User: The target is the USP8 dimerisation domain-containing protein from Physalacriaceae.

Target sequence: MSSTSPRYPPPGGRPPRPPTIDDLAARAVVSQDNRIPIKSLLKTADTWRNRGQTYERQQDLQNAFVAYASAGKLALEIIVAHPDYDTALSKEQKSSLVKNGERILADLAGVKEKLLKQREDWDRKYGVVK

Starting minibinder sequence: MSRIQRVFRQLLAALRRALERFRRKGPGDKDAREDLEAAKVNVILNLLLDGSQDSDENKRIFEELKKETEEALAQN

Predicted starting complex, target first:
Amino acid sequence: MSSTSPRYPPPGGRPPRPPTIDDLAARAVVSQDNRIPIKSLLKTADTWRNRGQTYERQQDLQNAFVAYASAGKLALEIIVAHPDYDTALSKEQKSSLVKNGERILADLAGVKEKLLKQREDWDRKYGVVK
Amino acid sequence: MSRIQRVFRQLLAALRRALERFRRKGPGDKDAREDLEAAKVNVILNLLLDGSQDSDENKRIFEELKKETEEALAQN
């Protein structure tokens, strides 16, 4: 029925181990270019969050994590450190950015917990016991 | 020490400094308040991106500082 040609006893079709949080965080690459306008960065952060929500609905937790991490880096690191931050955003807009950033962090935290559980479950089912 | 843990400790120190500045300036200083809130969320972001086991101690340190930060912000 199944046609396989193992060179040694295979691990029985063991699925690949889920990636680490560090591996996924490294995939969340965002531009460091200070010439990009803050309004464009806000739109890009929103796009990444929406992609994360779509990935999460599809149960694609790895891509959801990367998308939410990208959104969070843009909203809370890149935009806040932008040279135009104080002139391009009113105080209300700065407050809204931090509040939206907290919502992105809640999304990221939820996906992180699910990914850690998937990795823990994989280790229990297929991993080497101590 | 990892690069991420070095950055996290720097962000915790920045949060502590922002809290001390906010306490000195008083609750009416909106710039100090905004800086404090931004420093808090930066620590949270970097905690979430860190997969290391060492993060439990850093979580404890942050939770203490977060409690102090939230108490200070509630003063108005």
């Amino acid at each position: 029925m199944s046609s396989t040609s193992p060179r040694y006893p295979p691990p029985g079709g063991r699925p690949p181990r889920p990636p680490t949080i560090d591996d996924l965080a490294a995939r969340a690459v965002v531009s460091q270019d200070n010439r990009i306008p803050i309004k464009s960065l806000l739109k890009t952060a929103d796009t990444w969050r929406n992609r994360g929500q779509t990935y999460e609905r599809q149960q694609d937790l790895q891509n959801a994590f990367v998308a939410y991490a990208s959104a969070g880096k843009l909203a809370l690191e890149i935009i806040v450190a932008h040279p135009d931050y104080d002139t391009a955003l009113s105080k209300e807009q700065k407050s809204s950015l931090v509040k939206n950033g907290e919502r992105i962090l809640a999304d990221l935290a939820g996906v992180k917990e699910k990914l850690l559980k998937q990795r823990e479950d994989w280790d229990r089912k297929y991993g080497v016991v101590k | 020490m990892s690069r991420i843990q070095r950055v996290f400790r720097q962000l915790l120190a920045a949060l502590r400094r922002a809290l001390e500045r906010f306490r000195r300036k008083g609750p009416g200083d909106k710039d100090a308040r905004e800086d404090l809130e931004a420093a808090k969320v930066n620590v949270i972001l970097n905690l979430l991106l860190d997969g290391s086991q060492d993060s439990d101690e850093n979580k404890r340190i942050f939770e203490e500082l977060k409690k102090e930060t939230e108490e200070a912000l509630a003063q108005n």

Reply: The structures and binding effects described here are predicted by a model, and none is an experimental result.

User: What does D31E do to the starting binder?

Reply: D31E is predicted to leave binding about the same. In the binder's second helix, D31 forms a salt bridge with target K91, whereas the longer glutamate finds no steady partner. That bridge appears dispensable here, and the starting design remains the incumbent.

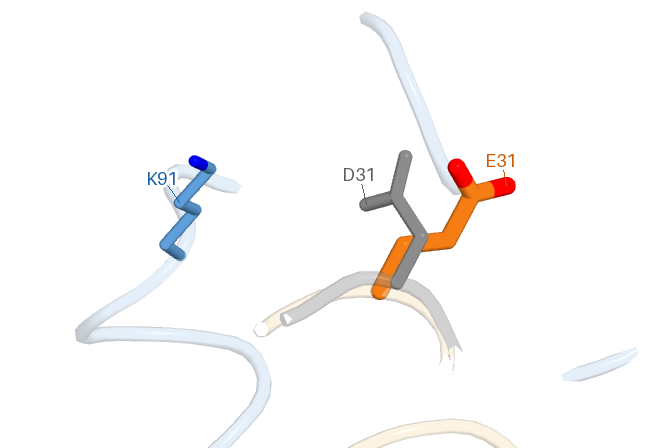
D31E beside target K91, with the old side chain in gray, the new one in orange and the target in blue. Here and below, any dashes link polar atoms that lie close in one sampled model; a bond that most other predictions lack is treated as absent in the text.

User: What about L48Y?

Reply: L48Y is predicted to diminish binding sharply. Binder L48, in helix 2, rests against target L105, L108 and A109, and its backbone hydrogen-bonds to target K112. With tyrosine, the binder cannot be placed reliably, perhaps because a large ring with a polar tip fits this nonpolar patch poorly. The incumbent keeps its leucine.

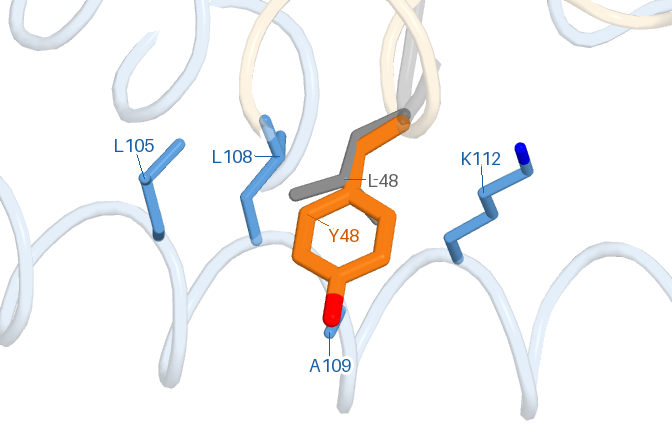
L48Y with target L105, L108, A109 and K112.

User: How does V41L compare?

Reply: V41L is predicted to boost binding. Midway along helix 2, valine contacts target L76, V98 and E102. Leucine keeps these and also reaches L105, so fuller hydrophobic packing is a likely reason. Elsewhere, binder D31 gains a salt bridge to target K94 and binder E34 meets target S95, although target E102 loses its bridge to binder K40 and lies near the like charge of binder E37. This design becomes the incumbent.

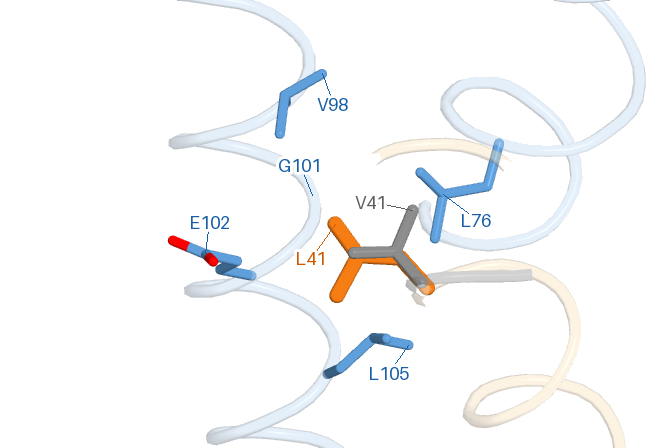
V41L among target L76, V98, G101, E102 and L105.

User: And I44E+Q53S on top of that?

Reply: Predicted binding hardly changes with I44E+Q53S. Binder I44, in helix 2, leans on target L105, which glutamate only grazes. Loop position 53 has no lasting target contact with either side chain. Binder E37 gains contact with target V98, which might offset the loss. Neither mutation is kept.

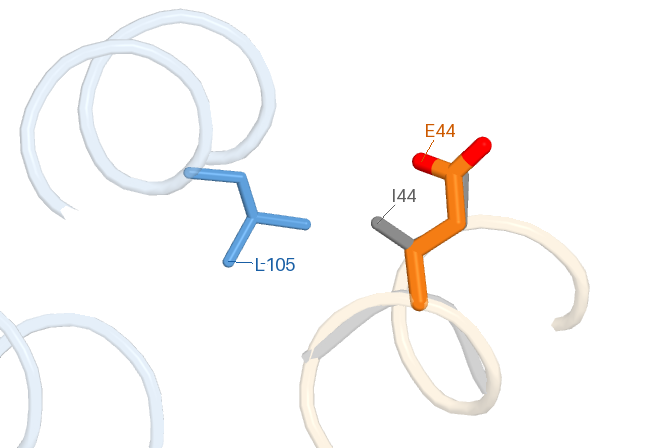
I44E next to target L105.

User: What happens with K30R?

Reply: K30R has no clear effect on predicted binding. Near the start of helix 2, lysine lies against target K91, while arginine merely brushes target S95. Binder E34 gains a hydrogen bond to that serine and binder E37 meets target V98, but these bring no net benefit, so the incumbent stands.

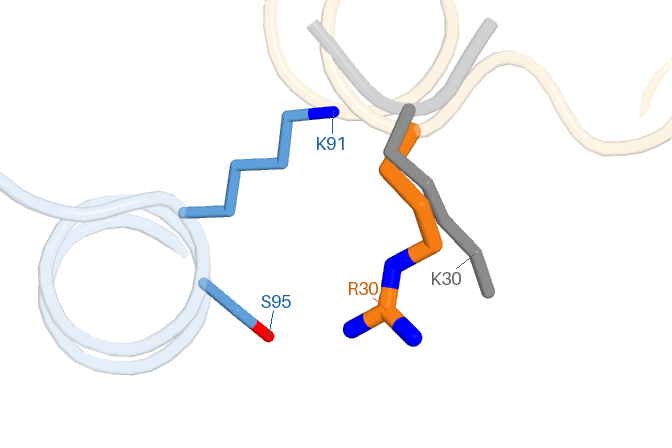
K30R with target K91 and S95.

User: How does L47K+D50L fare?

Reply: L47K+D50L is expected to bind about as well as the incumbent, which stays. Binder L47 in helix 2 and D50 in the following loop both hydrogen-bond to target K112 through their backbones. L50 keeps its bond and removes a negative charge near target D22, but K47 makes only faint contact with K112, and binder D31 loses its bridge to target K94. The gain and losses may cancel.

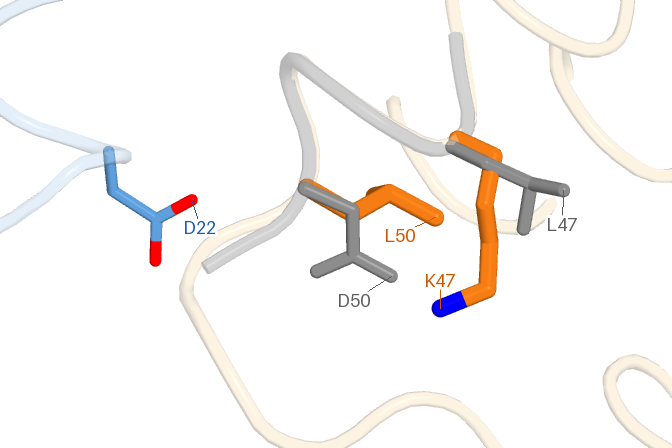
L47K+D50L, shown with target D22.

User: What does L49F do?

Reply: With L49F, modelled binding stays level. At the end of helix 2, leucine nestles against target A25, F65, A69 and K73, and phenylalanine retains all but F65. Binder E37 picks up target V98, while binder L45 loses target E77. The site seems to accept a larger nonpolar group without rewarding it, so the mutation is dropped.

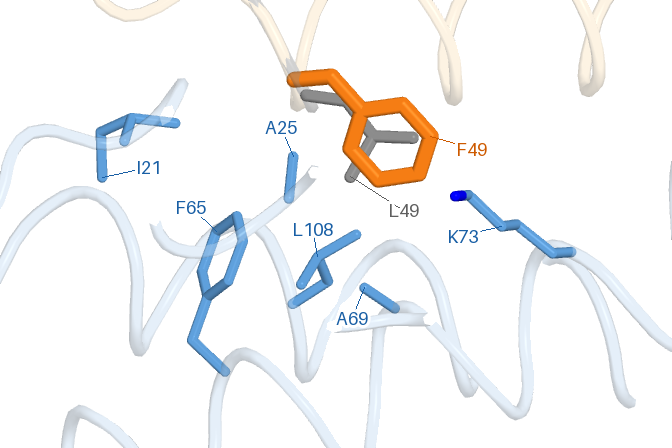
L49F among target I21, A25, F65, A69, K73 and L108.

User: What about L45R+L48F?

Reply: L45R+L48F is predicted to diminish binding greatly and is not carried forward. In helix 2, L45 sits against target G72, K73, L76, E77 and L105, and L48 covers target L105, L108 and A109. The mutant yields no dependable bound arrangement. Burying a charge at 45 or crowding a ring into 48 could each be responsible, and this design cannot separate them.

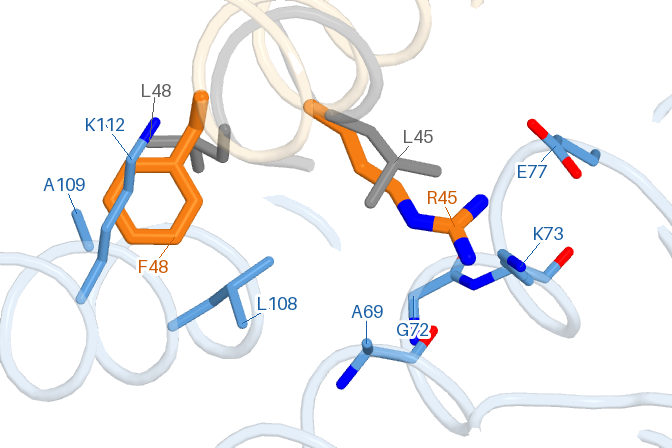
L45R+L48F laid onto the earlier design's pose, with target A69, G72, K73, E77, L108, A109 and K112.

User: And D35W?

Reply: D35W is predicted to make little difference to binding. The helix 2 aspartate only skims target Y85, and tryptophan settles against nothing on the target. Among other shifts, binder N42 gains packing and a hydrogen bond with target L76, while binder D31 and A38 lose contact with target K94 and V80, respectively. The incumbent is unchanged.

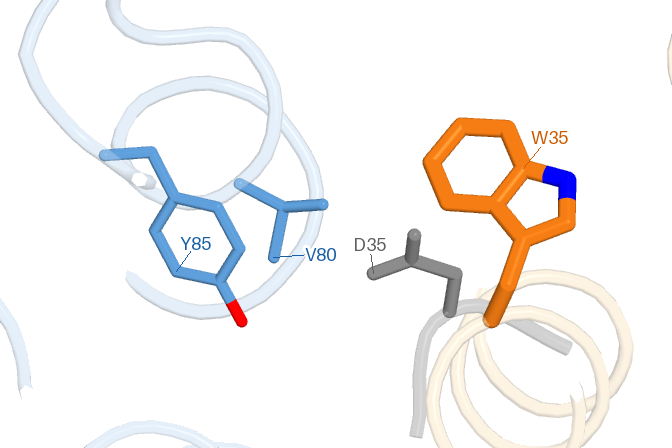
D35W near target V80 and Y85.

User: What is the effect of G51F?

Reply: G51F is predicted to diminish binding severely. This loop glycine makes a backbone hydrogen bond to target D22, and with phenylalanine no trustworthy complex emerges. One possibility is that the loop passes too close to the target to accommodate a bulky ring. Glycine stays.

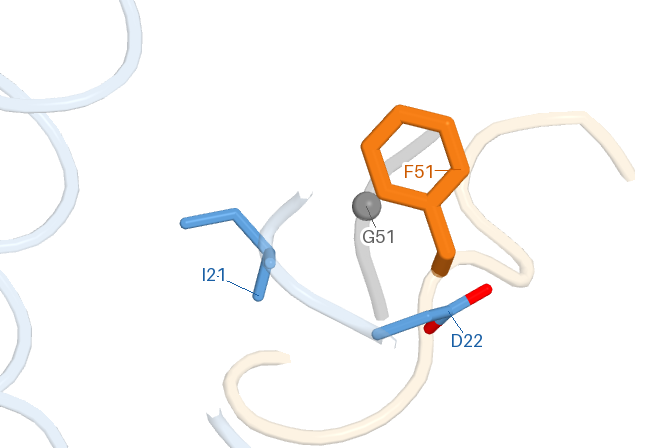
G51F with target I21 and D22.

User: And G51P at the same position?

Reply: For G51P, predicted binding is essentially unchanged. Proline trades glycine's hydrogen bond for packing against target D22, and binder D50 loses its backbone bond to target K112. Glycine itself therefore seems unnecessary, which fits bulk being the trouble with phenylalanine. The incumbent holds.

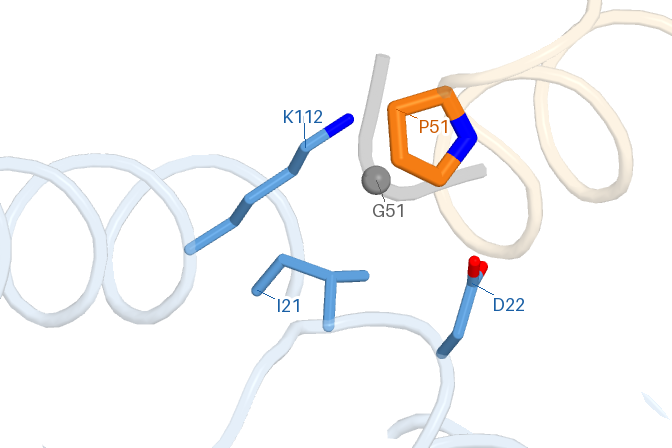
G51P with target I21, D22 and K112.

User: How does L49V do?

Reply: L49V roughly matches the incumbent in predicted binding and is not kept. In place of leucine's close packing, the shorter valine lightly touches target I21, D22, A25, F65, A69 and L108. Binder D50 loses its bond to target K112, while binder E37 is no longer near the like charge of target E102. A looser nonpolar fit appears sufficient.

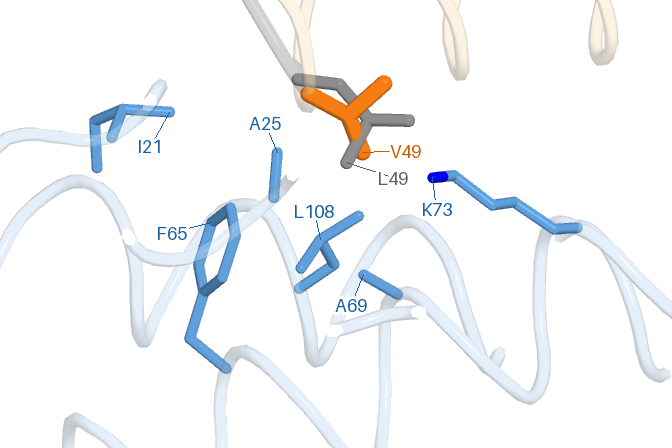
L49V among target I21, A25, F65, A69, K73 and L108.

User: What about L49I?

Reply: L49I is also predicted to be neutral for binding, so leucine remains. Isoleucine makes only glancing contacts across the same site, including target A25, F65, A69 and K73. Among the changes farther along the helix, target L76 gains a backbone hydrogen bond from binder N42 but loses contact with binder L45. Exact shape seems to matter little at 49.

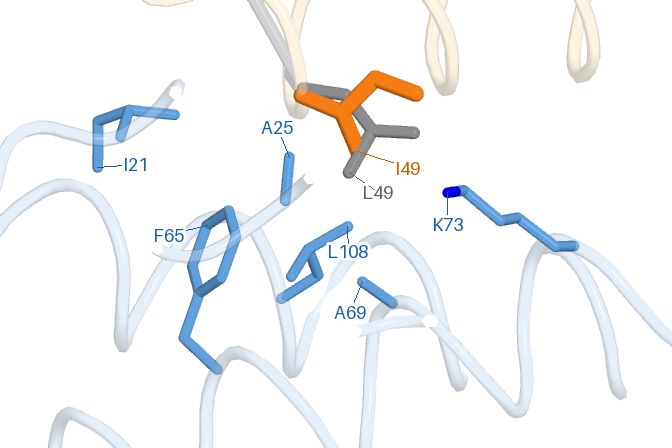
L49I among target I21, A25, F65, A69, K73 and L108.

User: What happens with K30E+E34Y?

Reply: Together, K30E+E34Y are predicted to boost binding. In helix 2, E34 contacts only target S95, whereas tyrosine spreads across target K91, K94 and S95. Position 30 still lies against K91, now with the opposite charge. Binder E37 also meets target V98 and escapes the like charge of target E102, and binder N42 engages target L76. Ring packing and charge complementarity are both plausible causes, so neither mutation gets sole credit. This is the new incumbent.

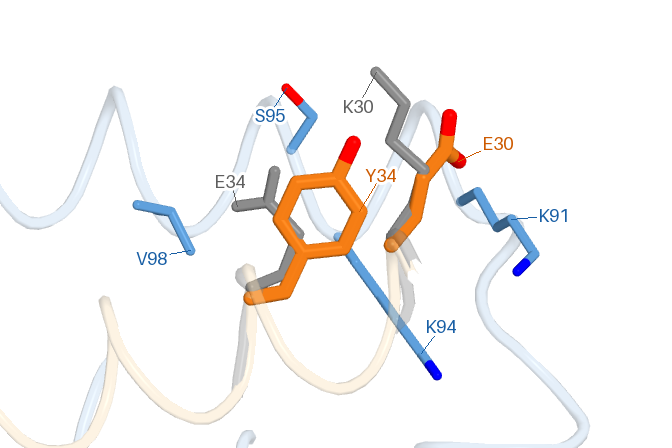
K30E+E34Y with target K91, K94, S95 and V98.

User: What does D31E do in this background?

Reply: Here D31E is predicted to boost binding, and it joins the incumbent. Aspartate forms salt bridges with target K91 and K94. Glutamate keeps the K94 bridge and lies along K91, which now pairs with binder E30. The same mutation is neutral in the starting design, suggesting that its value depends on neighbours such as E30 and Y34.

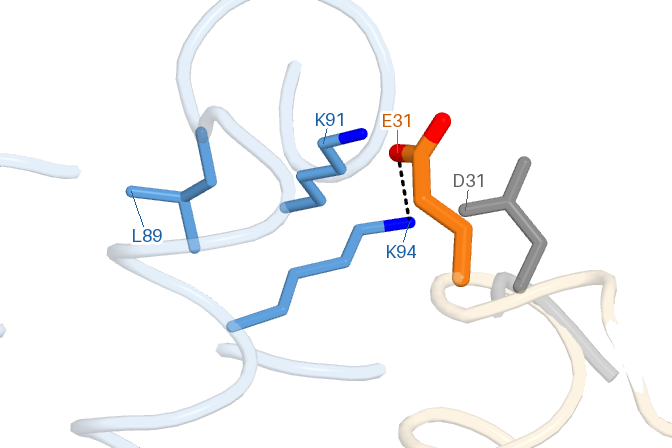
D31E with target L89, K91 and K94.

User: How does Y34K compare?

Reply: Y34K is predicted to diminish binding. Lysine touches target S95 and V98 but gives up tyrosine's contacts with target K91 and K94. Binder E30 loses its bridge to K91, and binder E31 loses its packing there and sits near the like charge of target D86. A positive side chain probably suits this lysine-rich patch less well than a ring does, so tyrosine stays.

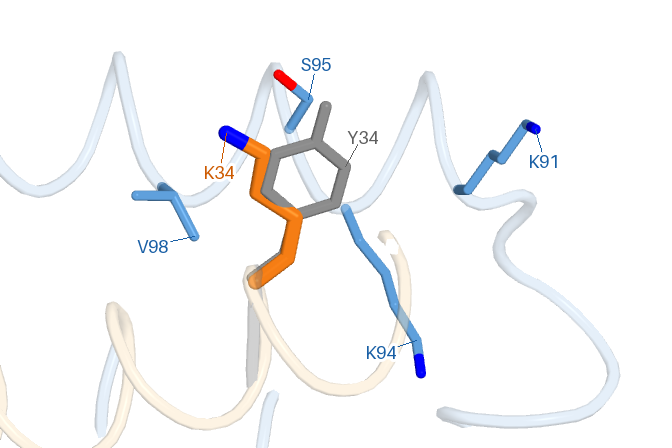
Y34K with target K91, K94, S95 and V98.

User: And L49D?

Reply: L49D is predicted to diminish binding drastically. Leucine lies against target A25, F65, A69 and K73, whereas the aspartate design has no reliable placement. Since phenylalanine, valine and isoleucine are tolerated in an earlier incumbent, the likely cost is burying a charge in a largely nonpolar site. The mutation is discarded.

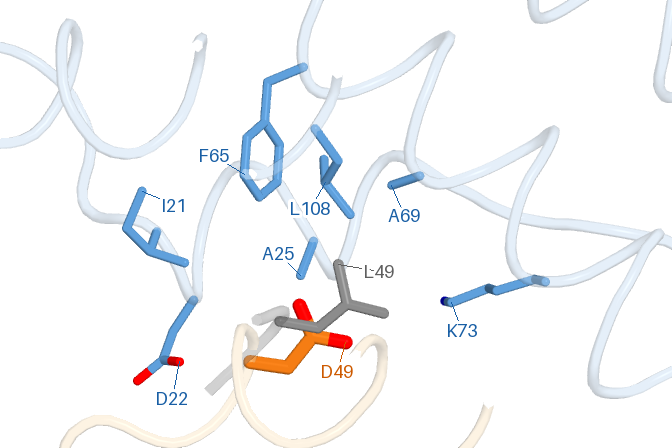
L49D laid onto the earlier design's pose, with target I21, D22, A25, F65, A69, K73 and L108.

User: Which design ranks highest overall, and what does this target want from a binder?

Reply: The top design carries K30E+D31E+E34Y+V41L. It is predicted to bind far better than the start, with a confidently modelled interface.

Its sequence: MSRIQRVFRQLLAALRRALERFRRKGPGDEEARYDLEAAKLNVILNLLLDGSQDSDENKRIFEELKKETEEALAQN

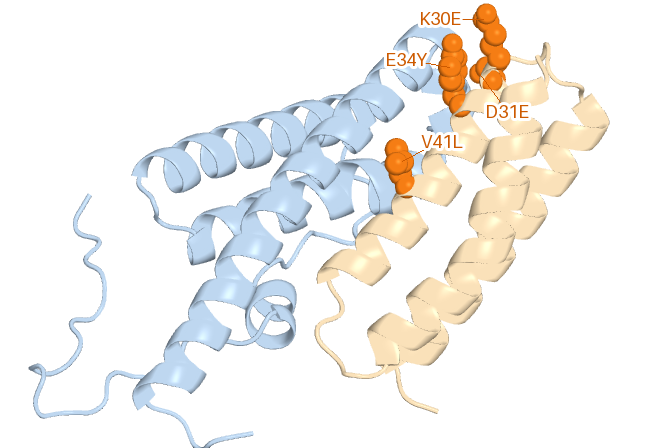
The whole final complex, with the target in pale blue, the binder in pale orange and the side chains that differ from the start as orange spheres.

The predictions favor a hydrophobic stripe along binder helix 2. Leucine is preferred to valine at 41, reaching target L76, V98 and L105. Leucines at 45 and 48 continue the stripe over target G72, L76, L105, L108 and A109. Position 49, facing target A25 and A69, accepts nonpolar side chains of several sizes.

At the start of that helix, the predictions favor glutamates at 30 and 31 together with tyrosine at 34, surrounding target K91 and K94. At the other end, the binder's backbone hydrogen-bonds to target K112 and D22, and some side-chain variation is tolerated at 47, 50 and 51.

The changes to avoid, by these predictions, are tyrosine at 48, phenylalanine at 51, aspartate at 49, the combination L45R+L48F and, less severely, lysine at 34.